# Designing a minibinder for Smittium culicis N-acetyltransferase 9

The target is N-acetyltransferase 9 from Smittium culicis, possibly just one domain of it.

Target sequence: MIGDVNLYINDDYNPKRAEIEVMIADNKFRGQGIAQEALELMMKFSVTKIGITTFYGRILEKNAASIGLFKKLGFIQTERSEFFKQVTLELQLDDDNVEEYKNAYNLVKVQNYA

Starting binder: MKSAEDFKNARPEELEFPSIDAFLDWLRDRGVSEEKLERFRRALESGERVVFLLIIEFPVILEIEREGGRVKVKEIRSPYNIFQ

Predicted structure:
């Protein structure tokens, strides 16, 4: 296993909001853009099939690579925990972004059928 | 054992487990770490849904939720290989 991406959704609080986590466990595959592609796939899937419109991640302050990756994807820092040494990065999609994600996800499915 | 084939063979089946423990044991037998299992346990016990994208030869996606004390695994998909 190279790594994973996980979503956690609390339907009682907000069924359109999800915490997202990514891990690349195998050092051989780090630095190859795999984390970005996996995050993008999960985000496209969850927008299209689950209806998520807001993502957030909790990332250790010292993890500059992960913070940079999330910022590259459009996430913005909204919180900082001094106790846990973590930042919260959040991405809220508007209607145009949602439509773009759905279109991108459907394109991926067409390629898989080809 | 954690192979793409084990997770692909669960597709397109919906799986149902009698308890959270039974589901976590199923994942443990497939090599999911105890740290991840504990995170999933906390999420499921609090009523959260879990979506688990596993990166192997190609991505496999599991949607996991608790239903009446049971755990239901839905929409196991294996889309495009992201390593191309």

All structures and binding effects here are computed rather than measured, and they could be mistaken.

## L53→K

The predicted outcome for L53→K, with the starting binder as the parent sequence, is a large loss. L53 sits in the binder's second strand, where its backbone hydrogen-bonds to target V5 and its side chain lies against V5, L41 and M42. The mutant cannot be placed on the target with confidence. The likely reason is that lysine brings a charge to a greasy site with nothing to compensate for it.

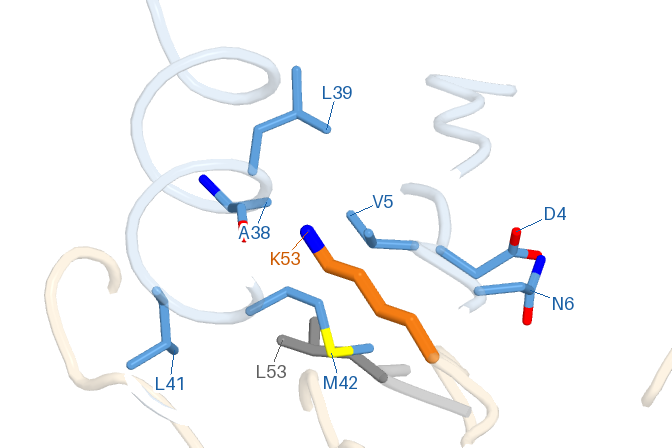
L53→K laid onto the earlier design's pose near target V5, L41 and M42, with the old side chain gray, the new one orange and target residues blue. Here and below, any dashes link polar atoms that lie close in one sampled model; a bond that most other predictions lack is treated as absent in the text.

## I55→D

With I55→D in place, the binder is predicted to fall far short of the parent sequence. Farther along the same strand, I55 makes backbone hydrogen bonds to target I2 and G3, and rests against those residues, D4, I34 and A38. Aspartate holds no steady contact, although binder I56 now reaches target G3 and D4. A short, charged side chain is probably a poor filler for this largely nonpolar space.

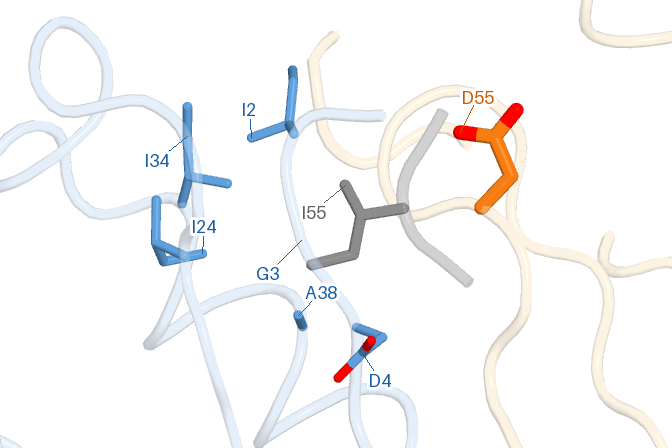
I55→D with target I2, G3, D4, I34 and A38.

## F40→K

When it comes to F40→K, modelled binding gets worse. F40, in the binder's third helix, covers target N6 and Y8. Lysine forms a salt bridge with target D4 and a hydrogen bond to N6, but it gives up Y8, and the binder shifts position. New polar bonds do not guarantee a gain: here they apparently fail to repay the loss of a broad aromatic surface.

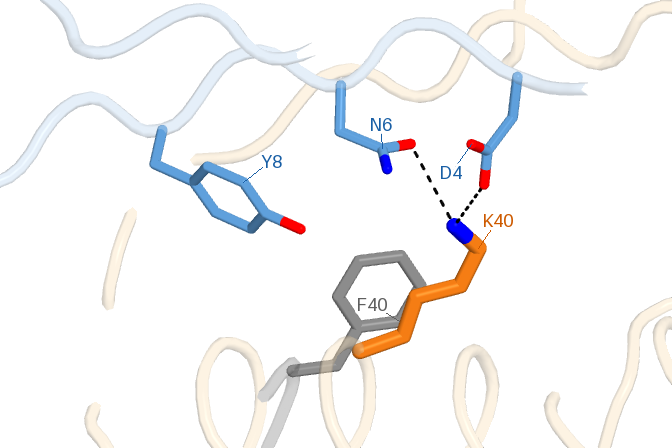
F40→K with target D4, N6 and Y8.

## R39→L

Set against the parent sequence, R39→L is a large predicted loss. R39, also in the third helix, leans on target Y8 and forms salt bridges with E19 and E21. Leucine only grazes Y8 and E21. The binder moves, and its R49 loses both a backbone hydrogen bond to target I9 and a salt bridge to D11. The two glutamates seem to call for a long, positive partner, and leucine has neither the reach nor the charge.

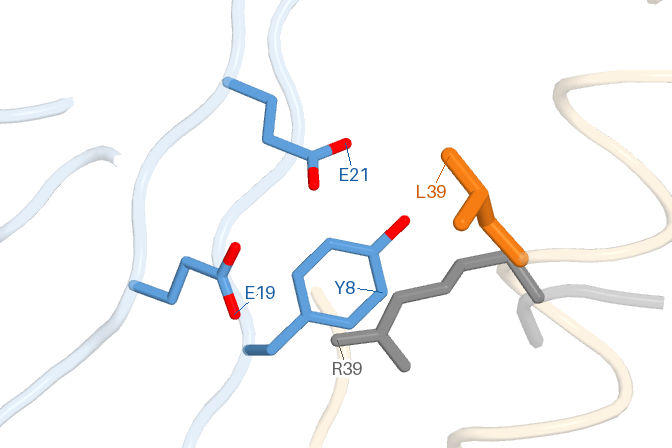
R39→L with target Y8, E19 and E21.

## R49→M

Carrying R49→M, the binder is expected to underperform the parent sequence. R49, in the second strand, touches target I9, hydrogen-bonds to its backbone and forms a salt bridge with D11. Methionine lies against target Y8 and I9 but makes neither polar bond. It can imitate arginine's nonpolar stem, so the missing charged tip is a plausible source of the loss.

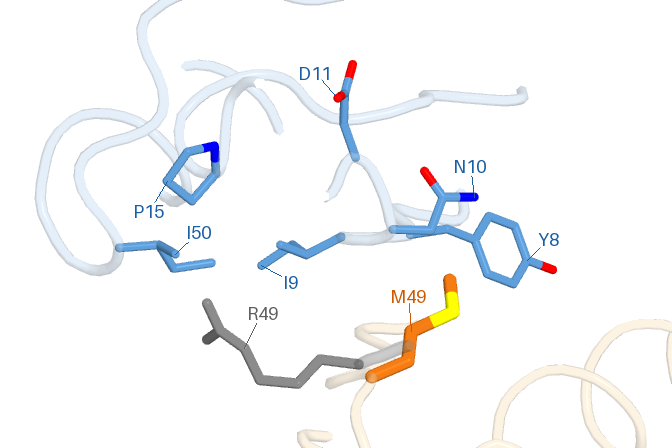
R49→M with target Y8, I9 and D11.

## R39→Y

With R39→Y, predicted binding gets much worse. No reliable bound arrangement emerges, so there are no new contacts to inspect. Tyrosine could in principle stack against target Y8, but it cannot replace arginine's salt bridges to E19 and E21. Taken with the leucine mutant, this suggests that bulk is no substitute for charge at binder position 39.

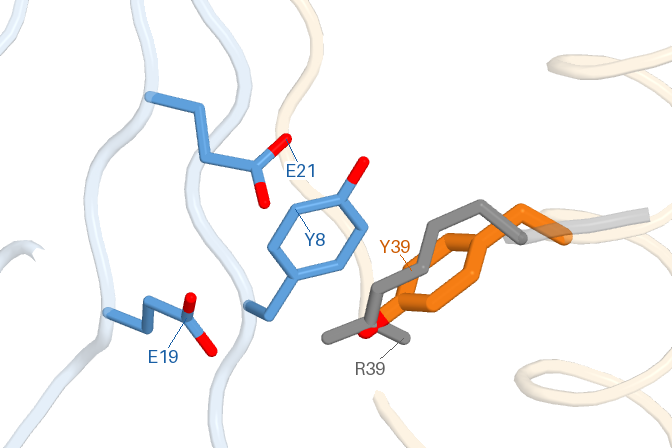
R39→Y with target Y8, E19 and E21.

## V51→D

The computed outcome for V51→D, relative to the parent sequence, is a large loss. V51, in the second strand, hydrogen-bonds to the backbone of target L7 and nestles against L7 and M42. Aspartate keeps the backbone bond but trades those side-chain contacts for one with target F45. Strand pairing alone is evidently not enough, probably because stripping water from a carboxylate among nonpolar residues is costly.

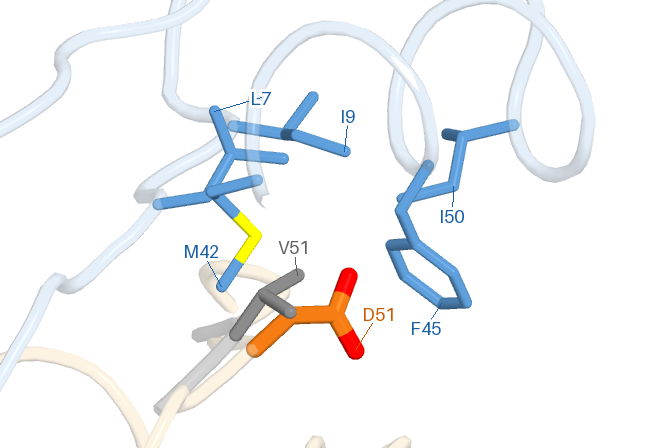
V51→D with target L7, M42 and F45.

## N81→P

With N81→P in place, the binder is predicted to outbind the parent sequence by a wide margin. Position 81 lies in a loop near the binder's C-terminus, and neither residue makes steady contact with the target. The binder does settle differently: its F52 gains target N6, L53 gains A38 and E63 gains F45, while I55 loses I34.

Proline restricts the backbone and may hold the loop in a favorable shape, though the contacts do not establish a cause. The swap is carried forward, and this mutant becomes the parent sequence.

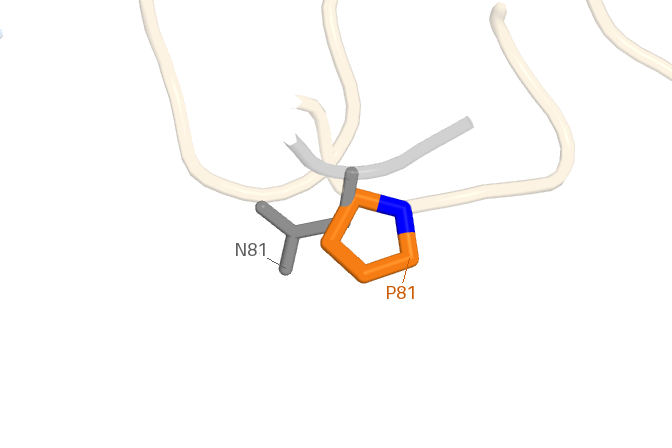
N81→P, with no target residue close enough to be drawn.

## R49→N

As for R49→N, modelled binding gets much worse than that of the new parent sequence. Arginine touches target I9 and D11, with a backbone bond to the first and a salt bridge to the second. Asparagine merely brushes I9. The binder shifts, and its L53 loses contact with target V5. Asparagine is polar but short and neutral, so the result again points to a need for a charge that reaches D11.

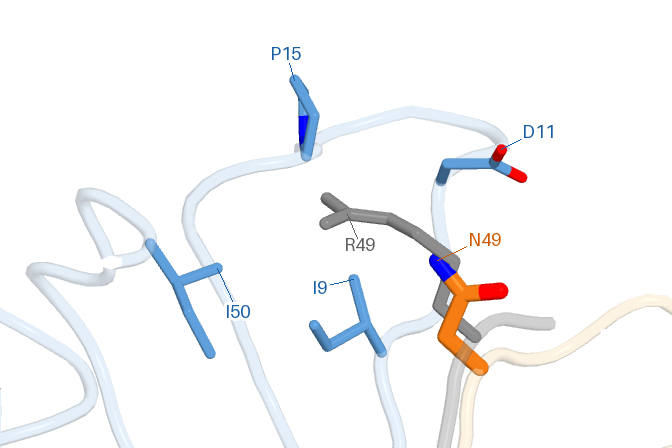
R49→N with target I9 and D11.

## F52→R

For F52→R, the predicted outcome is a large loss against the parent sequence. F52, in the middle of the second strand, lays its ring against target D4 and N6. Although arginine could in principle pair with D4, the mutant has no dependable placement on the target. The flat ring may be needed for packing, and another positive charge near binder K36, which already pairs with D4, may be unwelcome.

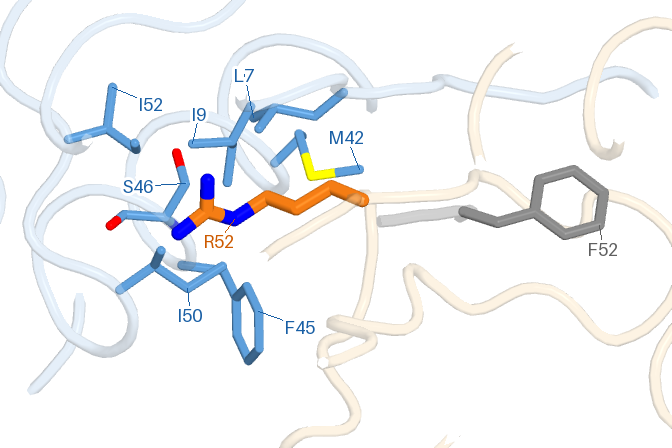
F52→R laid onto the earlier design's pose, with target L7, I9, M42 and F45 among the residues drawn.

## E48→L

With E48→L, the binder is expected to roughly match the parent sequence, which stays as it is. E48 is in the loop leading into the second strand and touches target I9 and N10. Leucine touches the same residues, while a few contacts elsewhere drop away. The glutamate makes no salt bridge to the target, which may explain why its charge is dispensable.

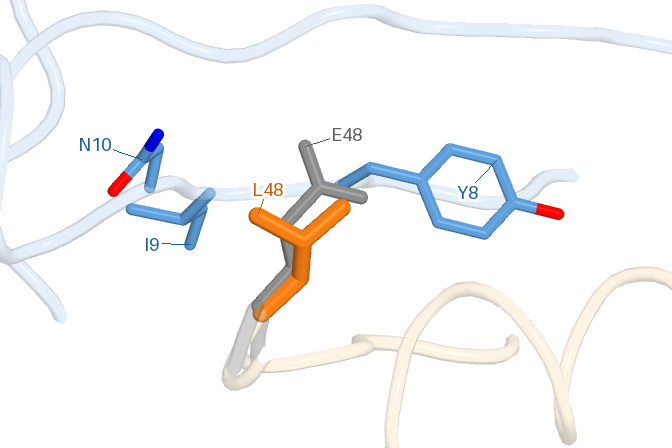
E48→L with target Y8, I9 and N10.

## M1→Y

When the binder takes M1→Y, predicted binding stays about where it is. The binder's first residue only skims target N112, and tyrosine there finds no lasting contact. An aromatic ring presumably adds little when it has no surface to rest on. The swap is not kept.

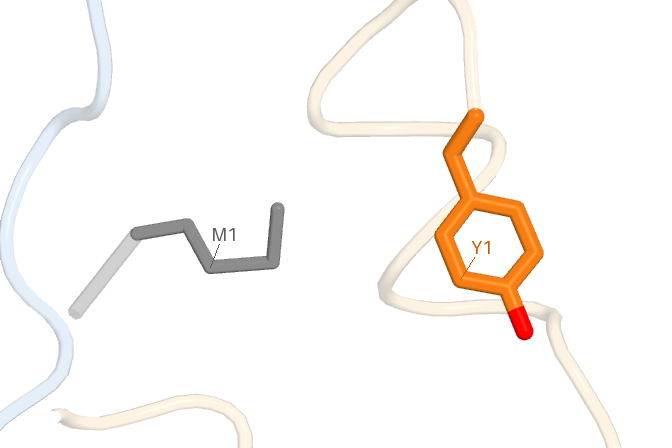
M1→Y, with the old binder laid onto the new pose and no target residue close enough to be drawn.

## R49→M in the P81 background

The computed outcome for R49→M, now made in the parent sequence containing P81, is a large loss. This time methionine keeps the backbone hydrogen bond to target I9 and lies against I9 and I50, but it has no contact with D11. That narrows the explanation. Every replacement at binder position 49 loses the D11 salt bridge, whether or not the backbone bond survives, so the charge pair is probably what matters.

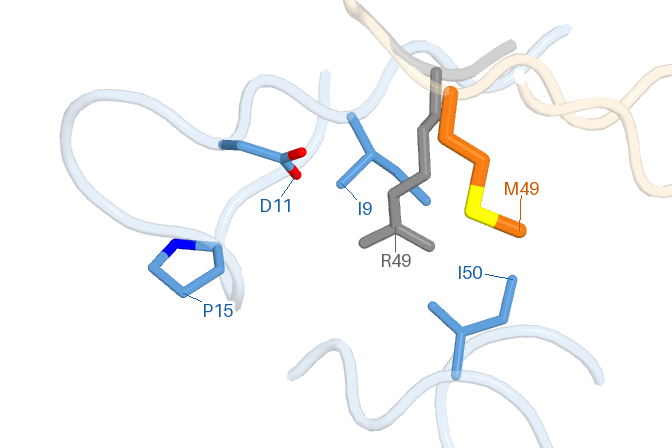
R49→M with target I9, D11 and I50.

## F52→Y

With F52→Y in place, the binder is predicted to outbind the parent sequence. Tyrosine preserves the ring's contacts with target D4 and N6 and adds a hydrogen bond to D4. Elsewhere, binder I55 regains target I34 and F83 picks up F29, while L53 loses M42.

Compare this with arginine at the same position. Tyrosine offers D4 a hydrogen-bond donor without giving up the ring or adding charge, which likely accounts for the difference. This mutant, with both Y52 and P81, becomes the parent sequence.

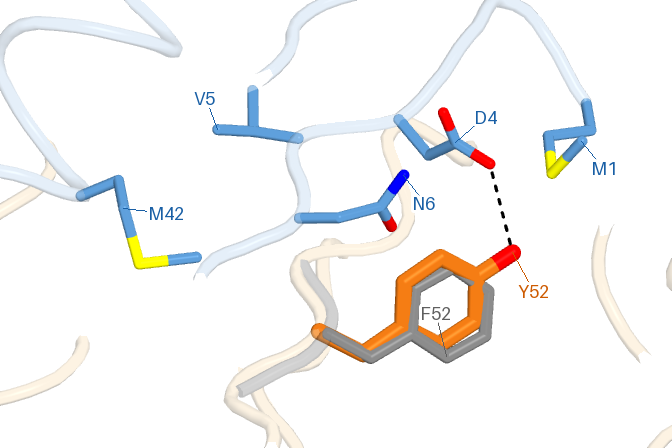
F52→Y with target D4, V5 and N6.

## K36→T

Turning to K36→T, modelled binding gets worse. From the third helix, K36 forms a salt bridge with target D4 and rests on N6. Threonine hardly reaches either one, and the salt bridge between binder R49 and target D11 disappears too. Even with binder Y52 in the sequence as a hydrogen-bond donor, D4 appears to benefit from a long, positively charged partner.

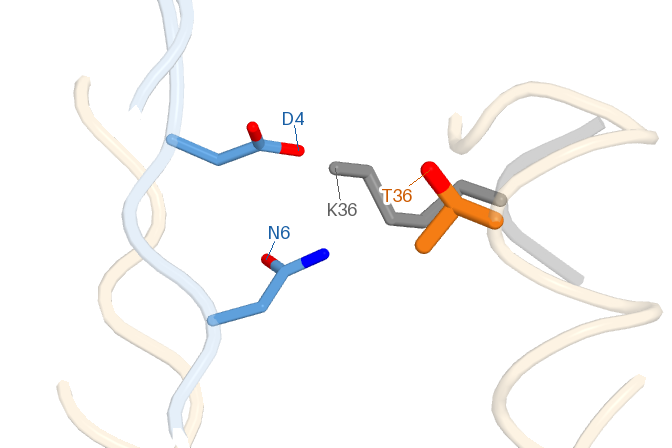
K36→T with target D4 and N6.

## L53→H

With the parent sequence as the point of comparison, L53→H is a large predicted loss. Leucine here fits against target V5, A38 and L41. Histidine keeps the backbone bond and contact with V5, touches M42 and adds a hydrogen bond to N6 involving the backbone, but it loses A38 and L41. Together with the lysine mutant, this suggests that the space between the target's strand and helix favors an aliphatic side chain over a polar one.

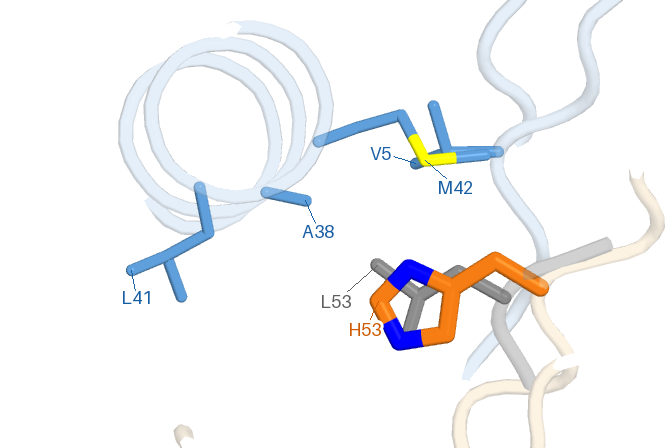
L53→H with target V5, A38, L41 and M42.

## E14→I

Carrying E14→I, the binder is expected to perform about as well as the parent sequence. Position 14 is in the binder's first strand, and neither glutamate nor isoleucine steadily touches the target. Even a switch from charged to nonpolar can apparently pass unnoticed away from the interface. The parent sequence is retained.

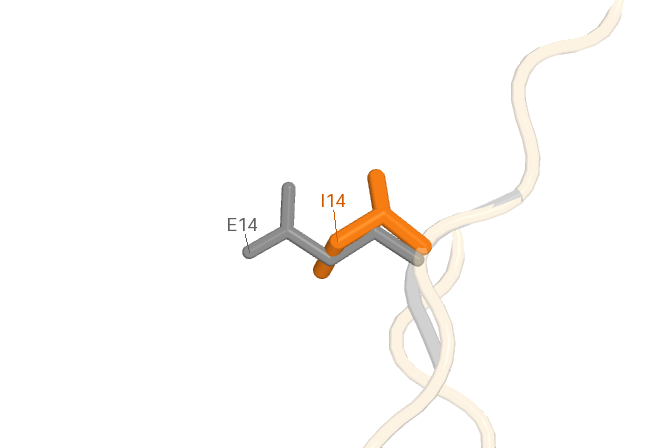
E14→I, with no target residue close enough to be drawn.

## I61→W

In the case of I61→W, predicted binding gets worse. I61, in the binder's third strand, rests on target F45. Tryptophan also touches F45 but finds no additional partner. Meanwhile binder L53 loses target A38, I55 loses I34 and E63 loses F45, although L54 gains target M1. The larger ring may prop the binder away from the target's helix, and the swap is dropped.

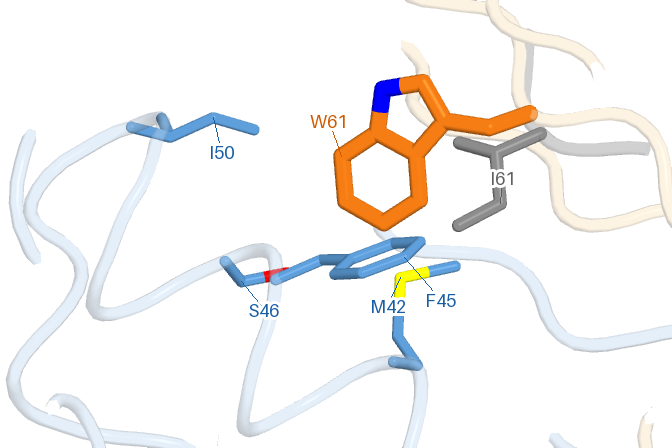
I61→W with target M42, F45, S46 and I50.

## The resulting design

The best design overall is the starting binder with F52→Y + N81→P. It is predicted to bind far better than the start, and its interface is modelled with confidence.

Final sequence: MKSAEDFKNARPEELEFPSIDAFLDWLRDRGVSEEKLERFRRALESGERVVYLLIIEFPVILEIEREGGRVKVKEIRSPYPIFQ

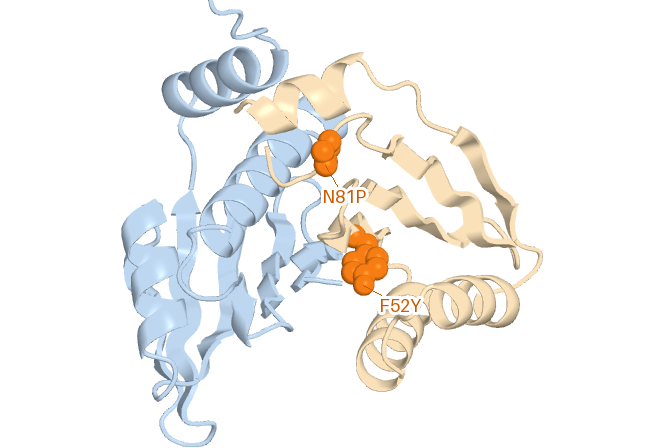
The whole final complex, with the target pale blue, the binder pale orange and the side chains changed by F52→Y + N81→P as orange spheres.

## What this target wants from a binder

The predictions favor a binder strand that pairs with the target's strand from I2 to I9, through backbone hydrogen bonds at binder positions 49, 51, 53 and 55. V51, L53 and I55 also pack against the target's helical residues from I34 to F45 and should remain aliphatic. Every charged or polar replacement tried there brings a large predicted loss. Nearby, binder position 61 does better with isoleucine than with bulky tryptophan.

Around that core, the models favor long, positive side chains facing the target's acids: binder K36 for D4, R39 for E19 and R49 for D11. Neutral replacements are best avoided at all three. Binder positions 40 and 52 prefer aromatic rings to the positive residues tried, with F40 covering target N6 and Y8, and Y52 covering D4 and N6 while hydrogen-bonding to D4.

Binder positions 1, 14 and 48 tolerate the swaps tested but gain nothing from them. The predictions strongly favor proline at position 81, so loop shape deserves attention even where a side chain has no steady contact with the target.